Fitting a small helical binder to lysozyme

The binder covers a patch of lysozyme made of two loop regions and the helix ends beside them. One loop region offers acidic side chains, a tyrosine, a proline and several glycines. The other, also rich in glycine, leads past a pair of leucines to an arginine. Every structure and binding outcome described here is a computer prediction, not a measurement.

The lysozyme sequence is: MMRISEKGITLIKEFEGCSLTAYPDPGTGGDPWTIGYGWTHSVDGKPVKPGMMIDEATAERLLNTGLVGYENDVSRLVKVKLTQGQFDALVSFAYNLGARTLSSSTLLRKLNAGDYAGAADEFLRWNKAGGKVLNGLTRRREAERALFLS

The starting binder, 64 residues long, is: MEEEILEAFRRLGDRYEVKFYESVIKAARESASGGKVSPEVIERILVFYANRFLRPLEEEIKKL

A model of the two together, with the target as the first chain:
Amino acid sequence: MMRISEKGITLIKEFEGCSLTAYPDPGTGGDPWTIGYGWTHSVDGKPVKPGMMIDEATAERLLNTGLVGYENDVSRLVKVKLTQGQFDALVSFAYNLGARTLSSSTLLRKLNAGDYAGAADEFLRWNKAGGKVLNGLTRRREAERALFLS
Amino acid sequence: MEEEILEAFRRLGDRYEVKFYESVIKAARESASGGKVSPEVIERILVFYANRFLRPLEEEIKKL
């Protein structure tokens, strides 16, 4: 079973950012609370809640733990051989946009048909929030495409 | 030096733009008002990310 490489982890960290203190959903003013690299699940058996603090080593442990599911999802969904860079890019994509999004994407269809170049270009289409192209999403997709082609 | 600071601004600004839009969209989806988000909630989200933007920027500047 493939595992994401350090290059893939570094890419995810760059675009997610990290918080060592719990913070609330700013839309609700409360739940769900987030810590680390977008982590909203239990931390050592305790739910994320006001006042929780972790160190960088814990934030990285949580990220690596959370990536296992996405690694498994990519391995399950992809029916063709992958390079390490291709795997890393797909895990990053699934982490950001969801495995369900990957599952239904033209990207995955092209990839499973052996069209690696076409699949790489499909990353670039996933750069919108609420119908608006955002520079941060374009930048993220470009980095993922570059990793896919590396 | 100056180029490194401008790059940090751009990276942080792009990240917070994404998080702001994603948070407003999430709030709209979860809204009891059928996809509408009050100005008060939008302001809360904006202030939240402005505060998070300033802290990471100060830390990036210290690295230079």

Each step makes one or more swaps in the parent, the best binder so far, and is judged against it. Lysozyme residues are marked as the target's.

The first step is I45L. Ile45, in the binder's second helix, rests against target Pro26 and Gly27. The swap is predicted to make the binder less potent than the parent and is dropped. Leu45 reaches only the proline. Its different branching may fit less well in this particular design.

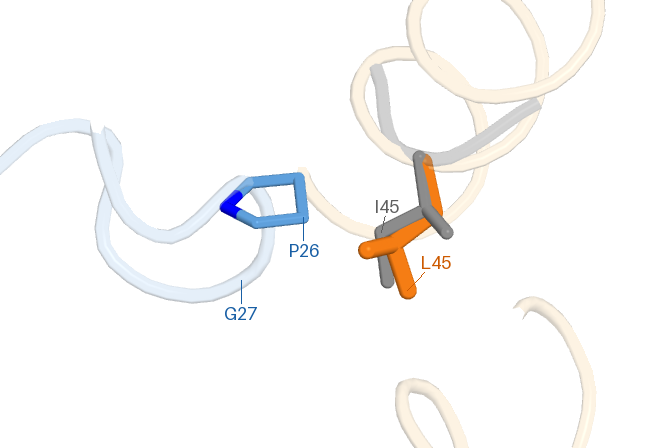
I45L beside target Pro26 and Gly27, with the old side chain gray, the new one orange and target residues blue. The close-ups each come from a single predicted structure, whose polar contacts are dashed; the text follows the consensus of the predictions, so the two can differ.

Next, I45L is combined with I25D and S33D. Ile25, in the first helix, lies against target Ala129 and Gly130, while Ser33, in a loop, has no lasting contact. The set is predicted to favor binding and becomes the parent. Asp25 hydrogen-bonds to the backbone of target Gly130, and binder Tyr21 now meets target Ala129 and Gly130 and hydrogen-bonds to target Lys132. Asp33 stays clear of the target. Since I45L lost alone, the aspartates probably supply the benefit, but neither is isolated.

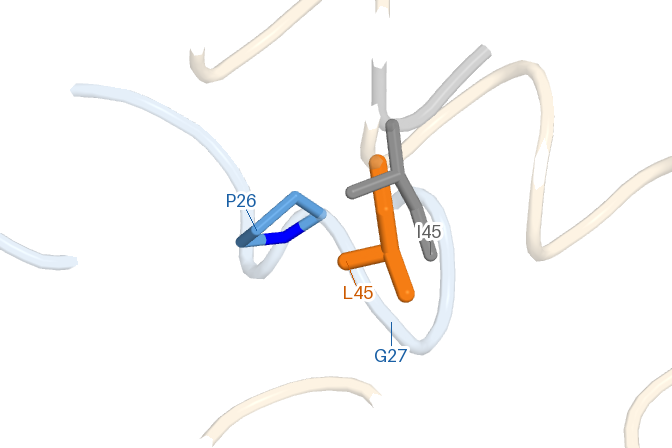
I45L with target Pro26 and Gly27.

The next step makes R11Q, E22T and F48M. Arg11 grazes target Glu14 and Arg139, Glu22 hydrogen-bonds to target Asn96, and Phe48 covers target Tyr23 and Pro26. The computed outcome is a large loss. Gln11 only brushes the arginine, Thr22 loses the hydrogen bond, and Met48 keeps the proline but leaves the tyrosine. Either of those missing contacts could be responsible.

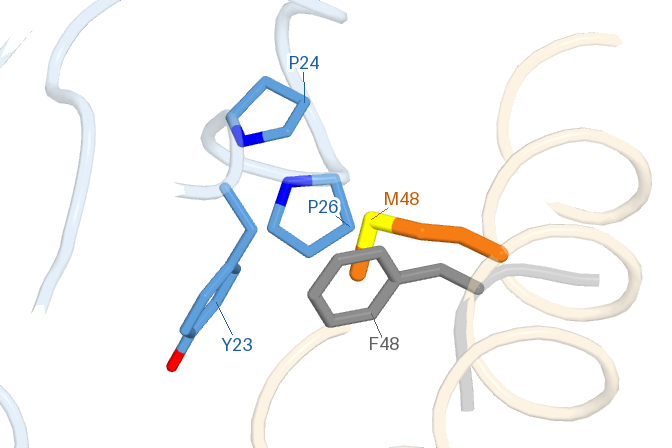
F48M with target Tyr23, Pro24 and Pro26.

L45I restores isoleucine where Leu45 touches target Pro26. The modelled binder is about as potent as the parent, so leucine stays. Ile45 regains target Gly27, while binder Tyr21 loses its hydrogen bond to target Lys132. The two may offset each other, and isoleucine's earlier advantage seems to depend on its surroundings.

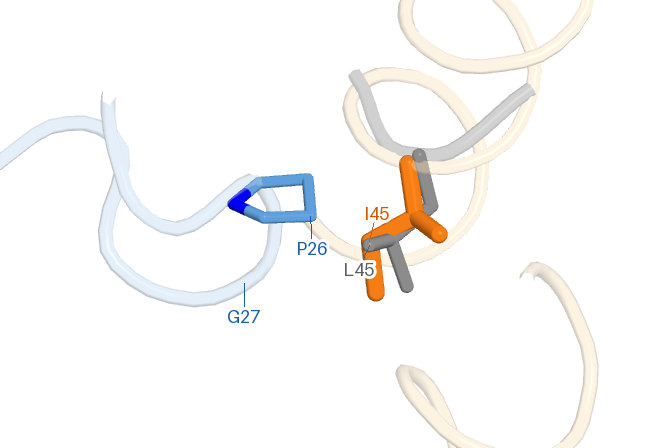
L45I with target Pro26 and Gly27.

D14E lengthens an acidic side chain in the first helix. Asp14 touches target Gly136 and forms a salt bridge, a pairing of opposite charges, with target Arg139. The swap is predicted to favor binding and is carried forward. Glu14 keeps the bridge and now lies against target Asn135 and the arginine itself. The extra carbon probably lets it pair charges and pack at once.

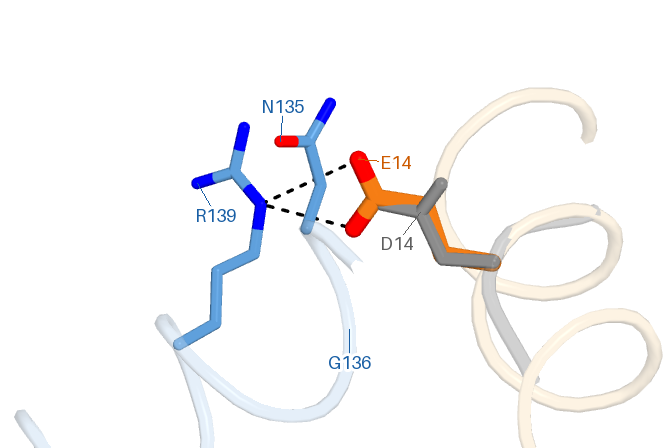
D14E with target Asn135, Gly136 and Arg139.

R15Y, D25N and R44Y then go in together. Arg15 hydrogen-bonds to the backbone of target Glu14 and touches target Glu16 and Gly17. Asp25 meets target Ala129 and Gly130, and Arg44 hydrogen-bonds to the backbone of target Pro26 and Gly27. The predicted result is a heavy loss, with no reliable placement of the binder. Arginine is well suited to bonding backbone carbonyls, which tyrosine may not replace, but no single swap can be blamed.

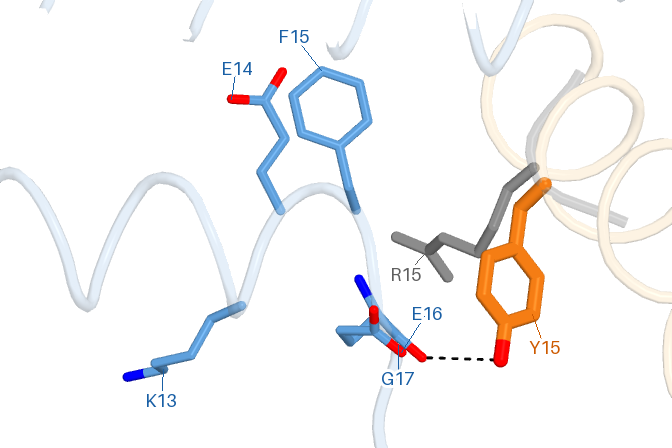
R15Y with target Lys13 through Gly17.

Another step combines K19H, D25N and V41H. Lys19 forms a salt bridge with target Glu16, Asp25 bonds to the backbone of target Gly130, and Val41 skims target Gly27. These swaps are expected to leave the binder far less potent, and its position becomes uncertain. Histidine is shorter than lysine and mostly uncharged, so a broken bridge is plausible. D25N, shared with the previous step, is also suspect.

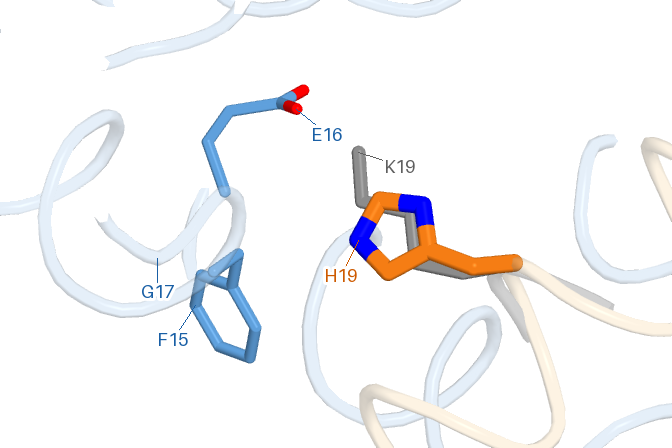
K19H with target Phe15, Glu16 and Gly17.

R10A, Y21K and R44K come next. Arg10 lies against target Arg139 despite their like charges, Tyr21 spans target Ala129, Gly130, Lys132 and Leu134, and Arg44 grips the backbone at target Pro26 and Gly27. The set strongly disfavors predicted binding. Ala10 loses contact, Lys21 retains only the leucine, and Lys44 merely grazes the proline. Lysine probably replaces neither a broad ring nor arginine's fan of hydrogen-bond donors, though the costs cannot be separated.

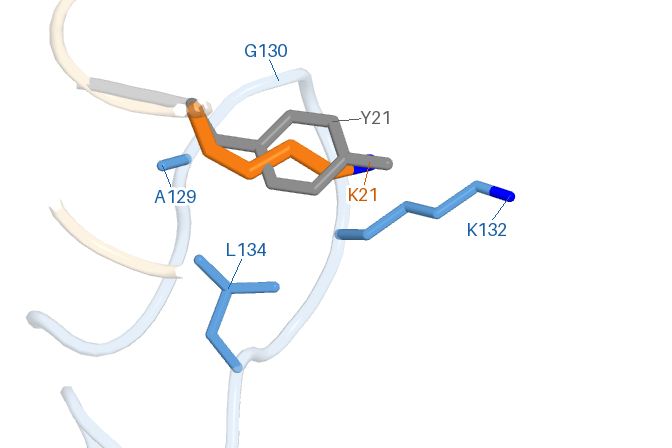
Y21K with target Ala129, Gly130, Lys132 and Leu134.

E14V changes binder Glu14, which touches target Asn135 and pairs with target Arg139. The computed outcome is a large loss. Val14 makes only glancing contact with target Gly136 and Arg139. Short and uncharged, it cannot form the salt bridge, which likely explains much of the drop.

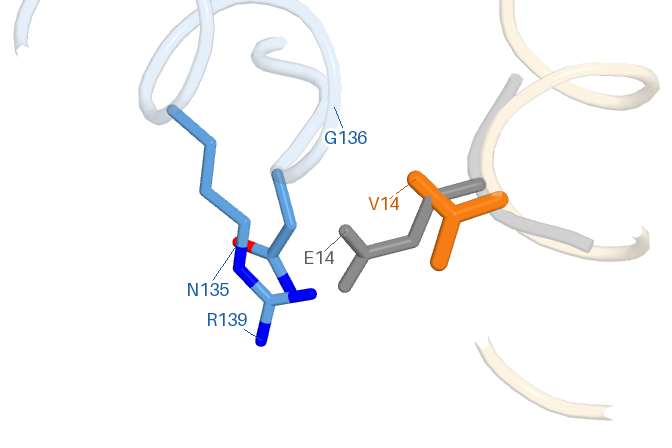
E14V with target Asn135, Gly136 and Arg139.

The following step makes R10A, E14R and R44Y. Binder Arg10 and Glu14 both meet target Arg139, while Arg44 bonds to the loop at target Pro26. The variant is predicted to be less potent than the parent. Ala10 is out of contact, and Tyr44 touches the proline without hydrogen bonds. Arg14 lies along target Asn135, Gly136 and Arg139, placing like charges together. That packing might explain why the drop is milder than with valine, but the other swaps cloud the comparison.

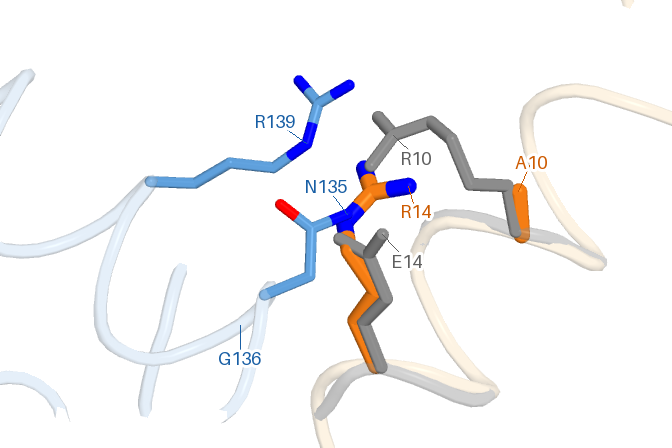
E14R and R10A with target Asn135, Gly136 and Arg139.

E17D shortens binder Glu17, which rests on target Leu134. The swap sharply disfavors modelled binding, and no dependable arrangement of the complex emerges. The charge is unchanged, so lost reach or aspartate's poorer fit in helices may matter. The known contact does not explain so large an effect.

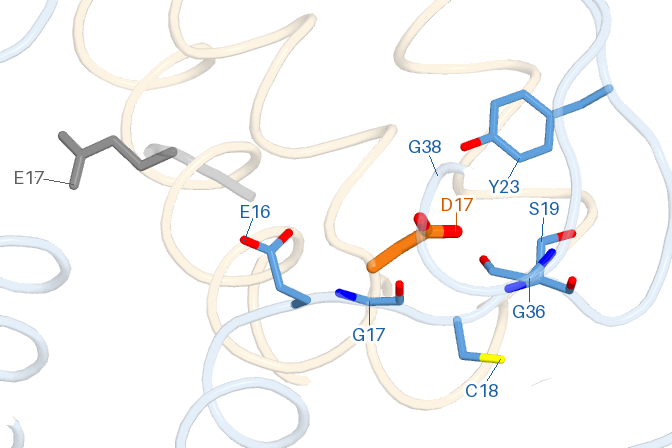
E17D laid over the parent's pose, with target Glu16 through Ser19 and Tyr23.

L45Q puts a polar side chain where Leu45 meets target Pro26. The predicted outcome is a steep loss. Gln45 touches both target Pro26 and Gly27, as isoleucine does, so contact alone cannot account for it. Burying an amide against a nonpolar proline ring is probably costly.

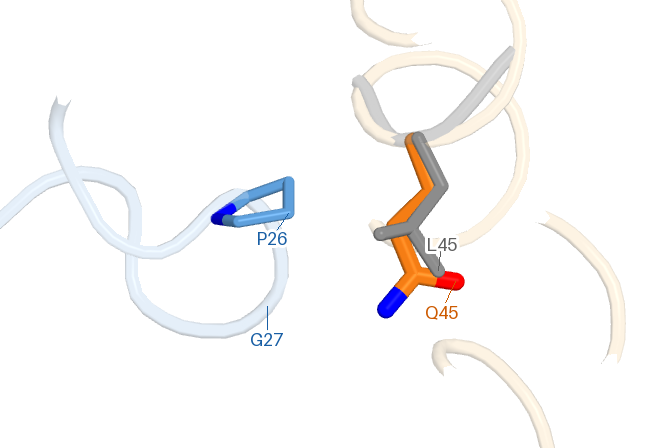
L45Q with target Pro26 and Gly27.

R10Q, K19N and D25T are tried as a set. Arg10 sits against target Arg139, Lys19 pairs with target Glu16, and Asp25 bonds to target Gly130. The binder is expected to be far less potent, and it cannot be placed with confidence. Losing the salt bridge or the backbone bond could contribute, but neither is tested alone.

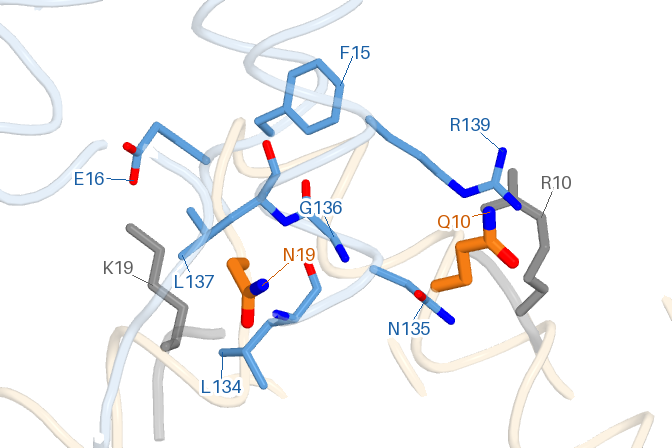
K19N and R10Q laid over the parent's pose, with target Glu16, Leu134, Arg139 and their neighbors.

Next come E14D, E22M and L45I. Binder Glu14 pairs with target Arg139, Glu22 hydrogen-bonds to target Asn96, and Leu45 touches target Pro26. Together the swaps disfavor predicted binding. Asp14 keeps the bridge but no longer packs against the arginine, Met22 loses the hydrogen bond, and Ile45 adds target Gly27. Earlier single swaps point to E14D more than L45I, and E22M may add to the cost.

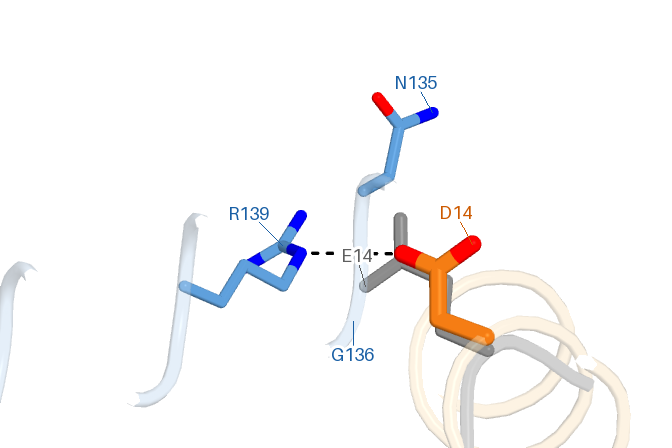
E14D with target Asn135, Gly136 and Arg139.

K19H, D25M and F48M replace the lysine paired with target Glu16, the aspartate bonded to target Gly130 and the ring covering target Tyr23 and Pro26. The computed outcome is a large loss, without a trustworthy placement. Several parts of the interface change at once, so the cause remains open.

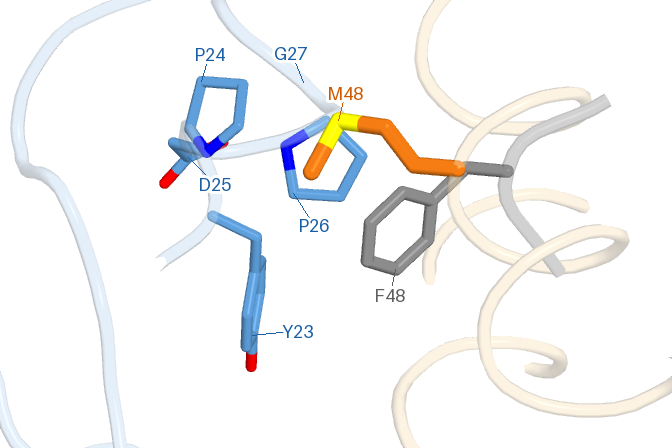
F48M laid over the parent's pose, with target Tyr23 through Gly27.

P56D changes binder Pro56, which sits in the second helix without lasting target contact. The swap is predicted to make the binder far more potent, and the variant becomes the parent. Asp56 does not touch the target either, but neighboring Arg55 gains a hydrogen bond to the backbone of target Cys18. Proline lacks the backbone hydrogen that a helix uses for bonding, so removing it may steady the helix and position the arginine.

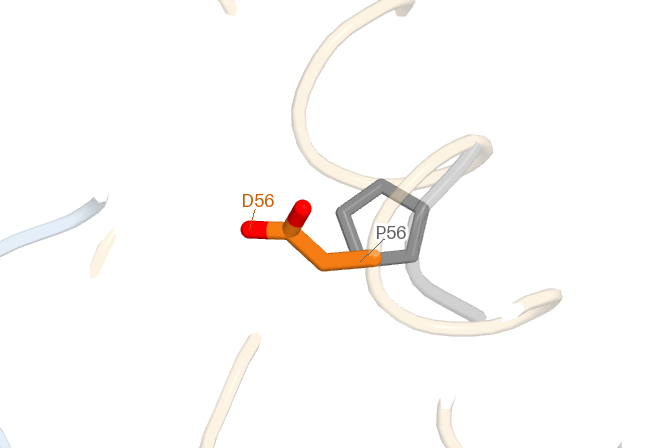
P56D, with no target residue near enough to be drawn.

V18M changes binder Val18, nestled among target Leu134, Gly136 and Leu137. The swap disfavors modelled binding. Met18 keeps target Leu137 and reaches target Phe15 but leaves the other two. The compact valine probably fits this nonpolar hollow better than a long, flexible chain.

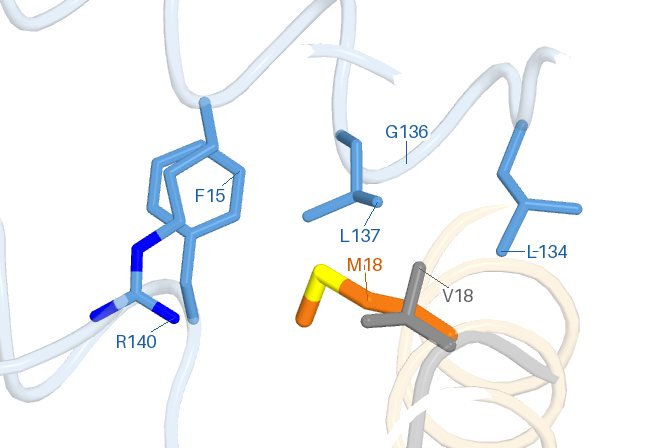
V18M with target Phe15, Leu134, Gly136, Leu137 and Arg140.

R52E reverses the charge of binder Arg52, which only brushes target Cys18, Ser19 and Tyr23. The predicted outcome is a wash, and the parent stays. Glu52 makes no lasting contact, suggesting that this position contributes little.

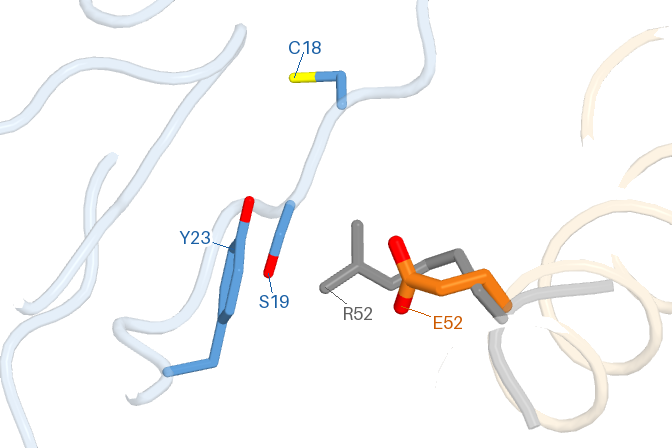
R52E with target Cys18, Ser19 and Tyr23.

The best design carries D14E, I25D, S33D, I45L and P56D, and is predicted to bind far better than the start. Its sequence is: MEEEILEAFRRLGERYEVKFYESVDKAARESADGGKVSPEVIERLLVFYANRFLRDLEEEIKKL

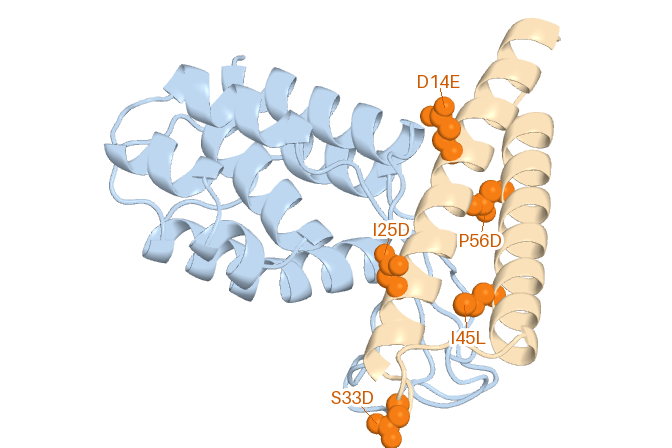
The final complex, with the target pale blue, the binder pale orange and side chains that differ from the start as orange spheres.

In the binder's first helix, the predictions favor a long acidic side chain at 14 facing target Arg139, glutamate over aspartate at 17, and a compact nonpolar residue at 18 against target Leu134 and Leu137. They also support keeping Arg15, Lys19, Tyr21, Glu22 and Asp25 for their hydrogen bonds, charge pairing and ring packing, though these positions change only in groups.

In the second helix, they favor leucine or isoleucine at 45 against target Pro26, and aspartate over proline at 56, beside the backbone-bonding Arg55. Group swaps also support arginine at 44 for the loop's backbone and an aromatic ring at 48 over target Tyr23. Position 52 appears tolerant. The predictions argue against removing the negative charge at 14, shortening 17, lengthening 18, making 45 polar or interrupting the second helix with proline.